# Nanobody variants against a bacterial DUF503 domain-containing protein

A tryptophan on a helix is the most distinctive residue of this site on the target, a bacterial DUF503 domain-containing protein. Acidic and basic side chains share its helix, and a strand runs alongside.

Target sequence: MTTHRPPQLHVAVVRVELHIPHSRSLKEKRAALKPVVEGLRHRFALSVAEAGYQDTWQRALIGVAVVSGSHGHAAEIVDTVERWIWSRPDVEVSAFACQWSEWEPEE

Starting nanobody (VHH): QWQLVESGGGLVQAGGSLRLSCTASGFAVPLQRFGWYRQTAGNEREWVAFIGYGGRTEYADSVKGRFTISRDNAKNTVYLQMNSLKPEDTAVYYCATGDRGYPDDESAYTYWGQGTPVTVSS

Structure prediction before any mutation:
């Protein structure tokens, strides 16, 4: 008798809430946020969305999606992203949360 | 629901070592961020160490080089190895987890253990 376990996809969805303490307009917020969003998209090649607080000068909600064939690899990416965001000027991290899922193939 | 239980505290001579454990239960996924804090009587909690989702670590300056945080995901347990202990390390040690902020921000942690006391005699 043979038992098979198909390869799994591992997904991390990251919720990042940011505070932009010196922003006094939506224009200033966008300027502070742009290096963060562009870095996540281009430096890390991740899927990124600005998902909330669009009408607030000093808050942003950023969603990030990470996919890998390895749970450990995805966790390392999330760690690296977290530390990288911590080091960004002009933004402060108010919350950083991660939810995990595995994609199971349909039979 | 979510529970953190610390263990491994005790009395030790200056220069000695202890290993604290923090066992987590009730989590849907074993990979979380964890921190260790400590508190002396009459004082605010002091951040000690942090371990991230993928195992990245950070330490308070006062313990860097002497303490090591680590994790065993199979056992859902976080450890704090404390070497070269000093009387100033005497405190109740707490492990904590949460979804907020920076590792050294106490408000970042929403779940706390009950603590394990450590006494370092001179």
């Amino acid at each position: 008798m043979t038992t098979h376990r198909p390869p799994q996809l591992h997904v991390a969805v990251v919720r990042v809430e940011l505070h932009i303490p010196h922003s006094r307009s939506l224009k200033e917020k966008r300027a502070a946020l742009k290096p963060v969003v562009e870095g996540l998209r281009h430096r890390f090649a991740l899927s990124v969305a600005e998902a909330g607080y669009q009408d607030t000068w000093q808050r942003a909600l950023i969603g990030v999606a990470v996919v890998s064939g390895s749970h450990g690899h995805a966790a390392e990416i999330v760690d690296t992203v977290e530390r990288w965001i911590w080091s960004r000027p002009d933004v402060e991290v108010s919350a950083f949360a991660c939810q995990w899922s595995e994609w199971e193939p349909e039979e | 629901q979510w529970q953190l239980v610390e263990s491994g505290g005790g009395l030790v001579q200056a220069g000695g070592s202890l290993r604290l454990s923090c066992t987590a239960s009730g989590f849907a996924v074993p990979l979380q961020r964890f921190g260790w804090y400590r508190q002396t009587a009459g004082n605010e909690r002091e951040w000690v160490a942090f371990i991230g989702y993928g195992g990245r670590t950070e330490y308070a300056d006062s313990v860097k080089g002497r303490f090591t945080i680590s994790r065993d995901n199979a056992k859902n347990t976080v450890y704090l190895q404390m070497n070269s202990l000093k009387p100033e390390d005497t405190a109740v040690y707490y492990c904590a987890t949460g979804d907020r902020g920076y590792p050294d921000d106490e408000s970042a942690y929403t779940y706390w253990g009950q603590g394990t006391p450590v006494t370092v005699s001179s």

Every structure and outcome here is computed rather than measured, with effects on binding read from how well each modelled interface rates. Residues are numbered sequentially along each chain, not by an antibody scheme. Each mutant is built on and compared with the baseline, meaning the best design so far.

## 1. R56G

The binder's Arg56, in CDR2, lies against the target helix. It hydrogen-bonds with Asp79, forms a salt bridge with Glu82, and rests against Asp79, Arg83 and Trp86.

The swap to glycine is predicted to weaken binding, and the baseline stands. The mutant has no reliably modelled position on the target. Glycine removes the entire side chain and loosens the backbone, and either could account for the loss.

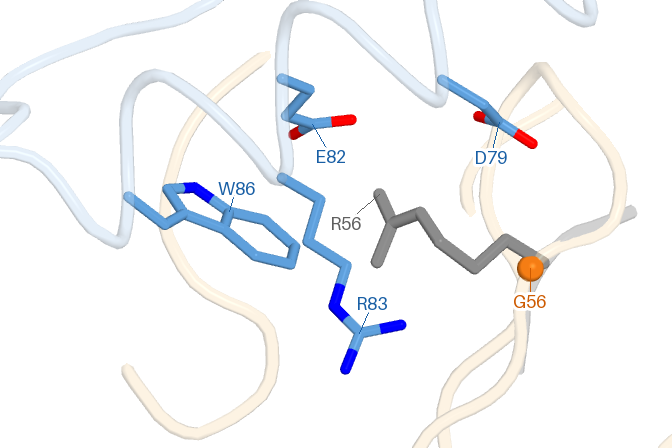
R56G laid onto the earlier pose, with the old side chain gray, the new residue orange, and target Asp79, Glu82, Arg83 and Trp86 blue. In every panel, a dashed line is a polar contact in that particular model; the text follows the consensus of the predictions, so the two can differ.

## 2. R56G/D99Q/P103Y

The same glycine now comes with two CDR3 swaps. The binder's Asp99 pairs with the backbone of target Phe96 and touches Ala97, while its Pro103 sits against target Trp86.

This mutant is predicted to bind more weakly and is set aside. Its placement is uncertain. Since R56G is unfavorable alone, the result says little about the other two swaps.

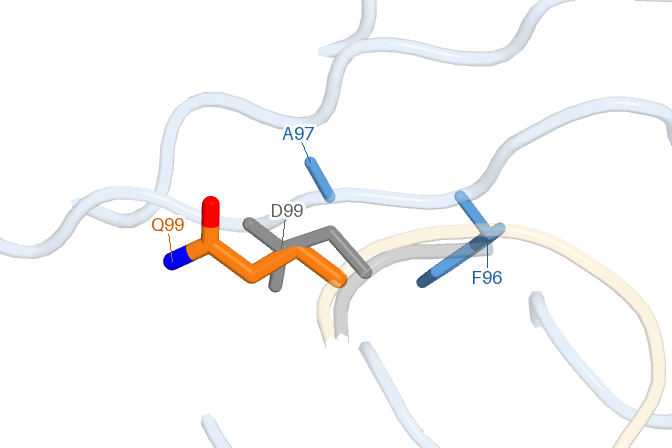
D99Q laid onto the earlier pose, with target Phe96 and Ala97.

## 3. P30S

Pro30, in the binder's CDR1, makes no consistent contact with the target.

Serine here is computed to be favorable, and the mutant becomes the baseline. The backbone of Ser30 hydrogen-bonds to target His71, perhaps because removing the proline ring frees the loop to adjust. Elsewhere, the binder's Arg56 loses its salt bridge to target Glu82 and its contact with Trp86.

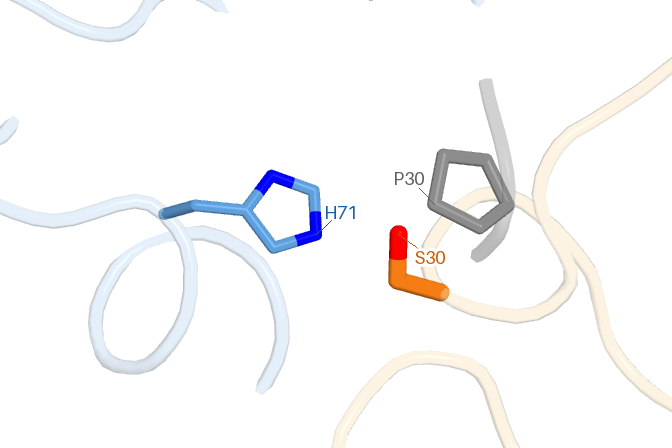
P30S with target His71.

## 4. G101F

The binder's Gly101, in CDR3, forms a main-chain hydrogen bond with the backbone of target Ser94.

Phenylalanine leaves predicted binding about the same and is not kept. It only grazes target Glu82 and Trp86, and the Ser94 bond is gone. The binder's Arg33 gains a hydrogen bond to the target's Phe96 backbone, while its Phe50 loses touch with Trp86. These gains and losses may cancel.

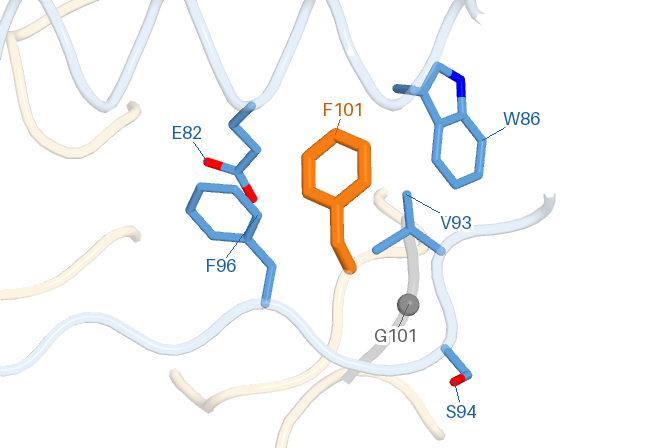
G101F with target Glu82, Trp86, Val93, Ser94 and Phe96.

## 5. Y53L

Tyr53, in the binder's CDR2, nestles against target Val78, Phe96 and Cys98, where helix meets strand. Its backbone hydrogen-bonds to target Asp79.

With leucine, the nanobody is predicted to bind far more weakly, so tyrosine stays. No dependable model of the complex emerges. Hydrophobic character alone is apparently insufficient, and this patch probably needs the reach and flat face of a ring.

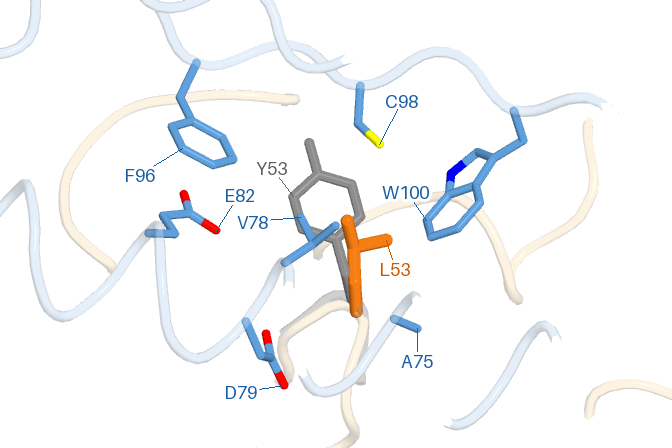
Y53L laid onto the earlier pose, with target residues including Val78, Asp79, Phe96 and Cys98.

## 6. G52R

The binder's neighboring Gly52 makes only glancing contact with target Asp79.

Arginine is computed to be strongly unfavorable and is dropped. The mutant cannot be placed with confidence. Although a positive charge could in principle pair with Asp79, there is probably too little room for so long a side chain.

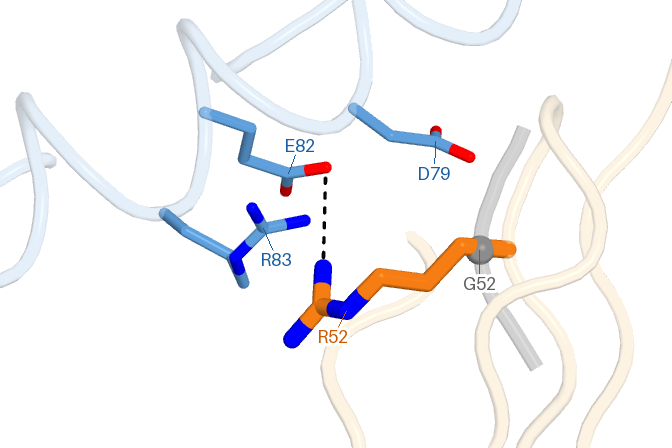
G52R with target Asp79, Glu82 and Arg83.

## 7. R56S/Y102H/P103Y

In the baseline, the binder's Arg56 touches target Asp79, bonds to it through the backbone, and lies against the like-charged Arg83. In CDR3, Tyr102 contacts target Trp86 and Val93 and hydrogen-bonds to the Val93 backbone. The binder's Pro103 also meets Trp86.

Together the swaps are predicted to strengthen binding, and all three enter the baseline. Ser56 bonds to Asp79 through both side chain and backbone and still touches Arg83, as the binder's Glu58 now does too. His102 and Tyr103 both lean on Trp86. Backbone bonds from binder Tyr53 to target Asp79 and from binder Gly101 to target Ser94 are lost.

Serine may relieve charge repulsion while offering a hydroxyl that glycine lacks, and the rings may suit the tryptophan. No single swap can be given the credit.

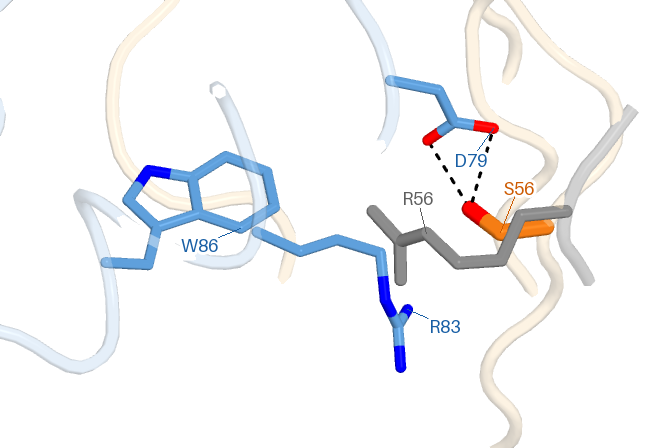
R56S with target Asp79, Arg83 and Trp86.

## 8. Y53Q/G101L/Y103I

The binder's Tyr53 covers target Val78, Phe96 and Cys98. Its Gly101 brushes target Trp86, Val93, Ser94 and Ala95, and its Tyr103 rests on Trp86.

The combination is predicted to weaken binding greatly, leaving the baseline in place. No trustworthy arrangement is found. Losing the ring at position 53 is a plausible cause, given Y53L, but the other swaps may contribute.

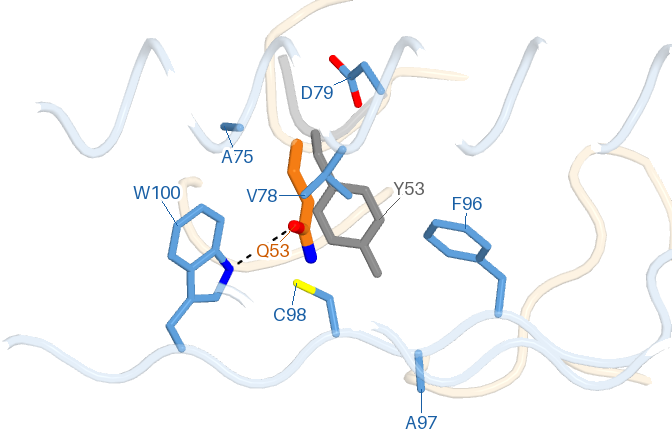
Y53Q with target residues including Val78, Phe96, Cys98 and Trp100.

## 9. G55Y

Gly55, in the binder's CDR2, hydrogen-bonds through its backbone to target Asp79.

The swap is computed to be roughly neutral and is not carried forward. Tyr55 keeps that bond and reaches target Glu76, while the binder's Tyr53 gains contacts with target Asp79 and Trp100. However, binder Gly54 loses its bond to target Ala75, and binder Ser56 trades its side-chain bond to Asp79 and its Arg83 contact for simple packing against Asp79. The loop seems to accommodate the ring without net benefit.

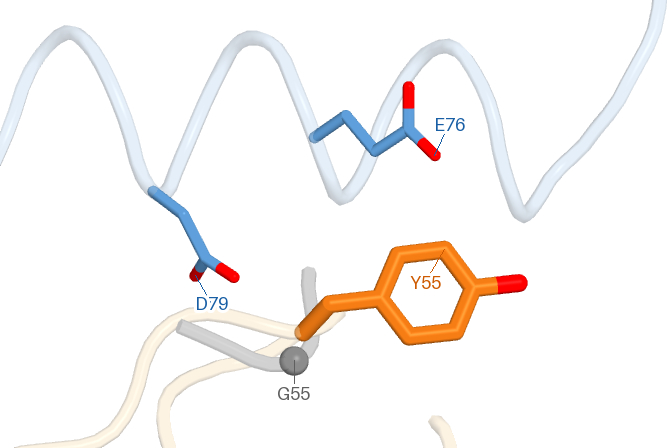
G55Y with target Glu76 and Asp79.

## 10. R100K

The binder's Arg100, in CDR3, pairs backbone to backbone with target Phe96.

Predicted binding is essentially unchanged with lysine, and the baseline stays. Lys100 only skims target Ser94 and Phe96, without the backbone bond. One long, positive side chain appears to serve about as well as the other.

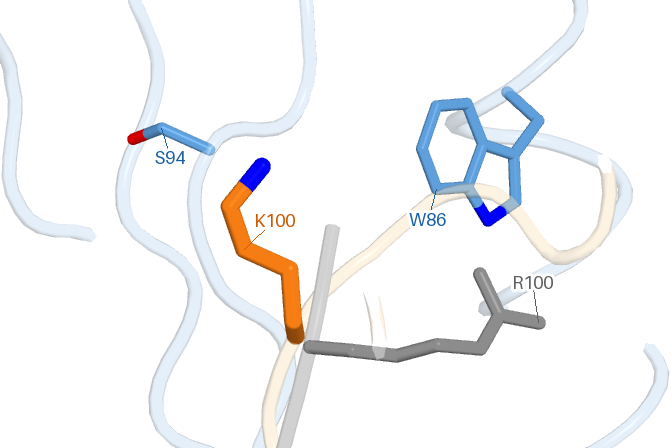
R100K with target Trp86 and Ser94.

## 11. G54K

Gly54, in the binder's CDR2, uses its main chain to hydrogen-bond with the target's Ala75 backbone and with Asp79.

The lysine mutant is predicted to bind much more weakly and is discarded. Its position on the target is unresolved. Such a close approach between backbones probably leaves no space for a side chain.

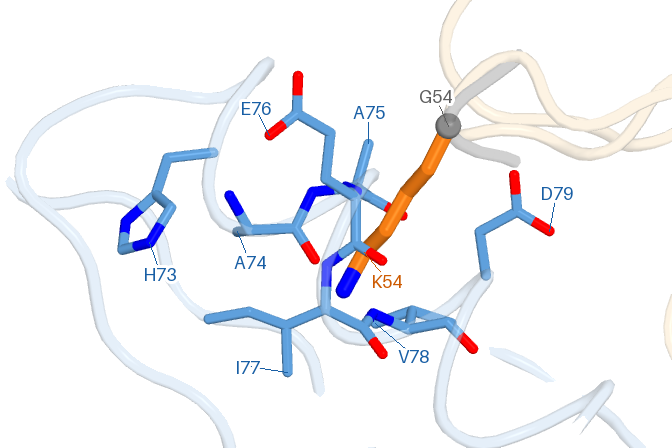
G54K laid onto the earlier pose, with target residues His73 through Asp79.

## 12. L31D/H102Y/Y103P

Leu31, in the binder's CDR1, lies against target Trp100 and bonds to it through the backbone. The binder's His102 and Tyr103, both touching target Trp86, revert to their starting identities.

This set is computed to be highly unfavorable, and none of it is kept. The modelled complex is too uncertain to read. Placing a charge against Trp100 may be costly, but that effect cannot be separated from the two reversions.

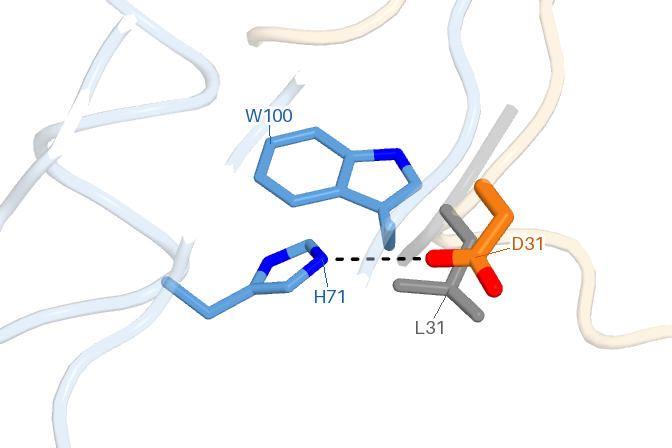
L31D with target His71 and Trp100.

## 13. R33G

The binder's Arg33, in CDR1, lies against target Glu82 in a salt bridge and can hydrogen-bond to the Phe96 backbone.

Removing this side chain is predicted to weaken binding sharply, so arginine remains. The mutant settles into no convincing position. Arg33 likely acts as an anchor spanning the target's helix and strand.

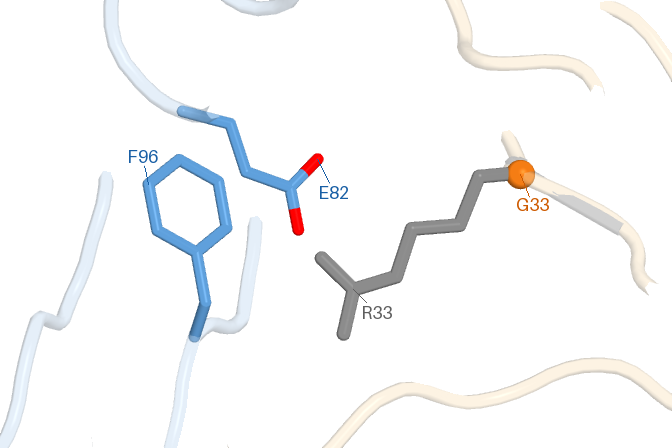
R33G laid onto the earlier pose, with target Glu82 and Phe96.

## 14. R100G

The binder's Arg100, whose contact is a main-chain hydrogen bond with target Phe96, is swapped for glycine.

The mutant is predicted to bind far more tightly and becomes the baseline. Gly100 makes the same bond, so the contacts do not explain the gain. Glycine may ease the loop's conformation, or shed the bulk and charge that arginine and lysine share.

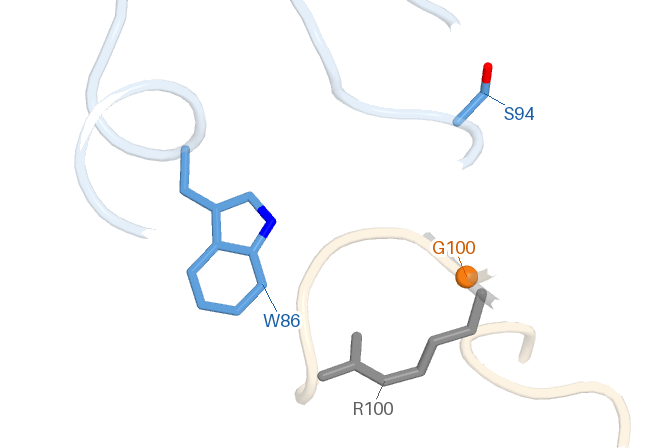
R100G with target Trp86 and Ser94.

## 15. S56E

The binder's Ser56 bonds to target Asp79 through its hydroxyl and backbone, and touches Arg83.

Glutamate is computed to be very unfavorable, and serine is retained. Glu56 contacts both target residues and bonds to them through its backbone, but the side-chain bond is gone. The binder's Glu58 stops packing against Arg83, although its Arg33 gains a bond to the target's Phe96 backbone. The likely problem is that a negative charge replaces a hydrogen-bond donor beside Asp79.

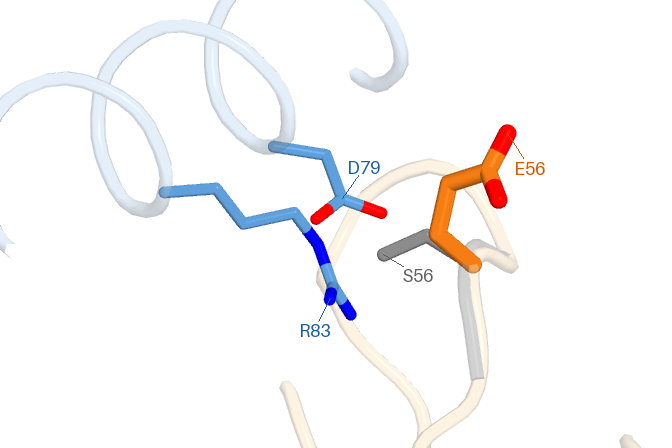
S56E with target Asp79 and Arg83.

## 16. Y103T

Tyr103, in the binder's CDR3, lies against target Trp86.

Threonine is predicted to weaken binding and is not adopted. It holds no lasting contact with the target, though binder Arg33 again picks up the bond to the target's Phe96 backbone. A small, branched side chain probably cannot meet Trp86 as the rings of tyrosine and proline do.

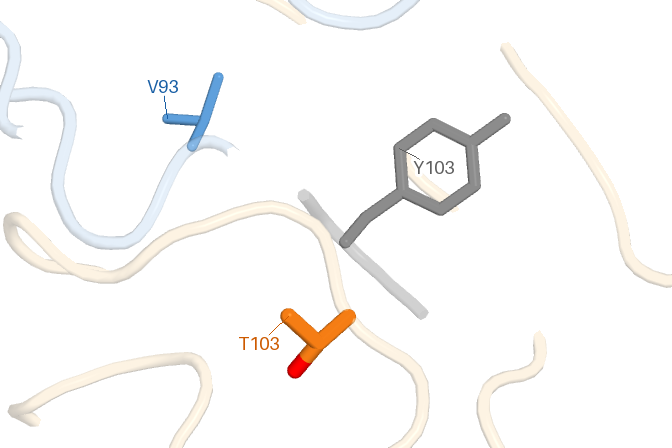
Y103T, with the old binder laid onto the new pose and target Val93 drawn.

## What this target wants from a binder

The best design is mutant 14, which carries P30S/R56S/R100G/Y102H/P103Y. It is predicted to bind far more tightly than the start, and its modelled interface is moderately confident.

Final sequence: QWQLVESGGGLVQAGGSLRLSCTASGFAVSLQRFGWYRQTAGNEREWVAFIGYGGSTEYADSVKGRFTISRDNAKNTVYLQMNSLKPEDTAVYYCATGDGGHYDDESAYTYWGQGTPVTVSS

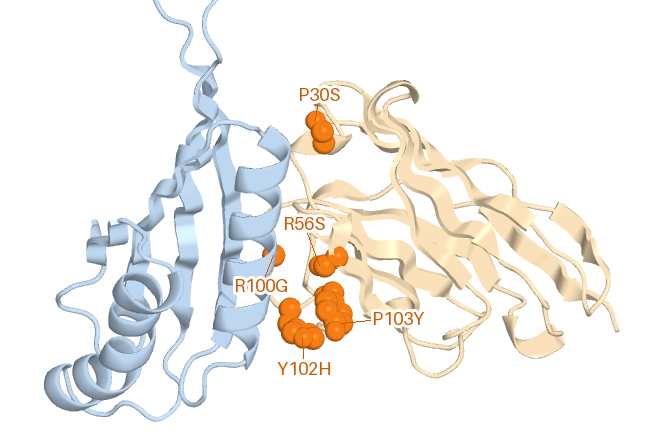
The final complex, with the target pale blue, the binder pale orange, and side chains that differ from the start as orange spheres.

The predictions favor two anchors on the binder: aromatic Tyr53 against target Val78, Phe96 and Cys98, and positive Arg33 paired with target Glu82. Around target Asp79, they favor a compact CDR2 that bonds through its backbone, with glycine at positions 52 and 54 and probably a small donor such as serine at 56. Nearby, binder Glu58 pairs with target Arg83, though no swap tests it.

In CDR3, the predictions favor glycine at 100 along the target strand and tyrosine at 103 against target Trp86. In CDR1, they prefer serine to proline at 30, near target His71. The binder's His102 and Leu31 cover target Trp86 and Trp100 respectively, but neither is varied alone.

Aromatic bulk at binder positions 55 and 101 brings no predicted gain. The predictions argue against long, charged side chains at 52 or 54, glycine or a negative charge at 56, stripping Arg33, and giving up the ring at 53 or 103.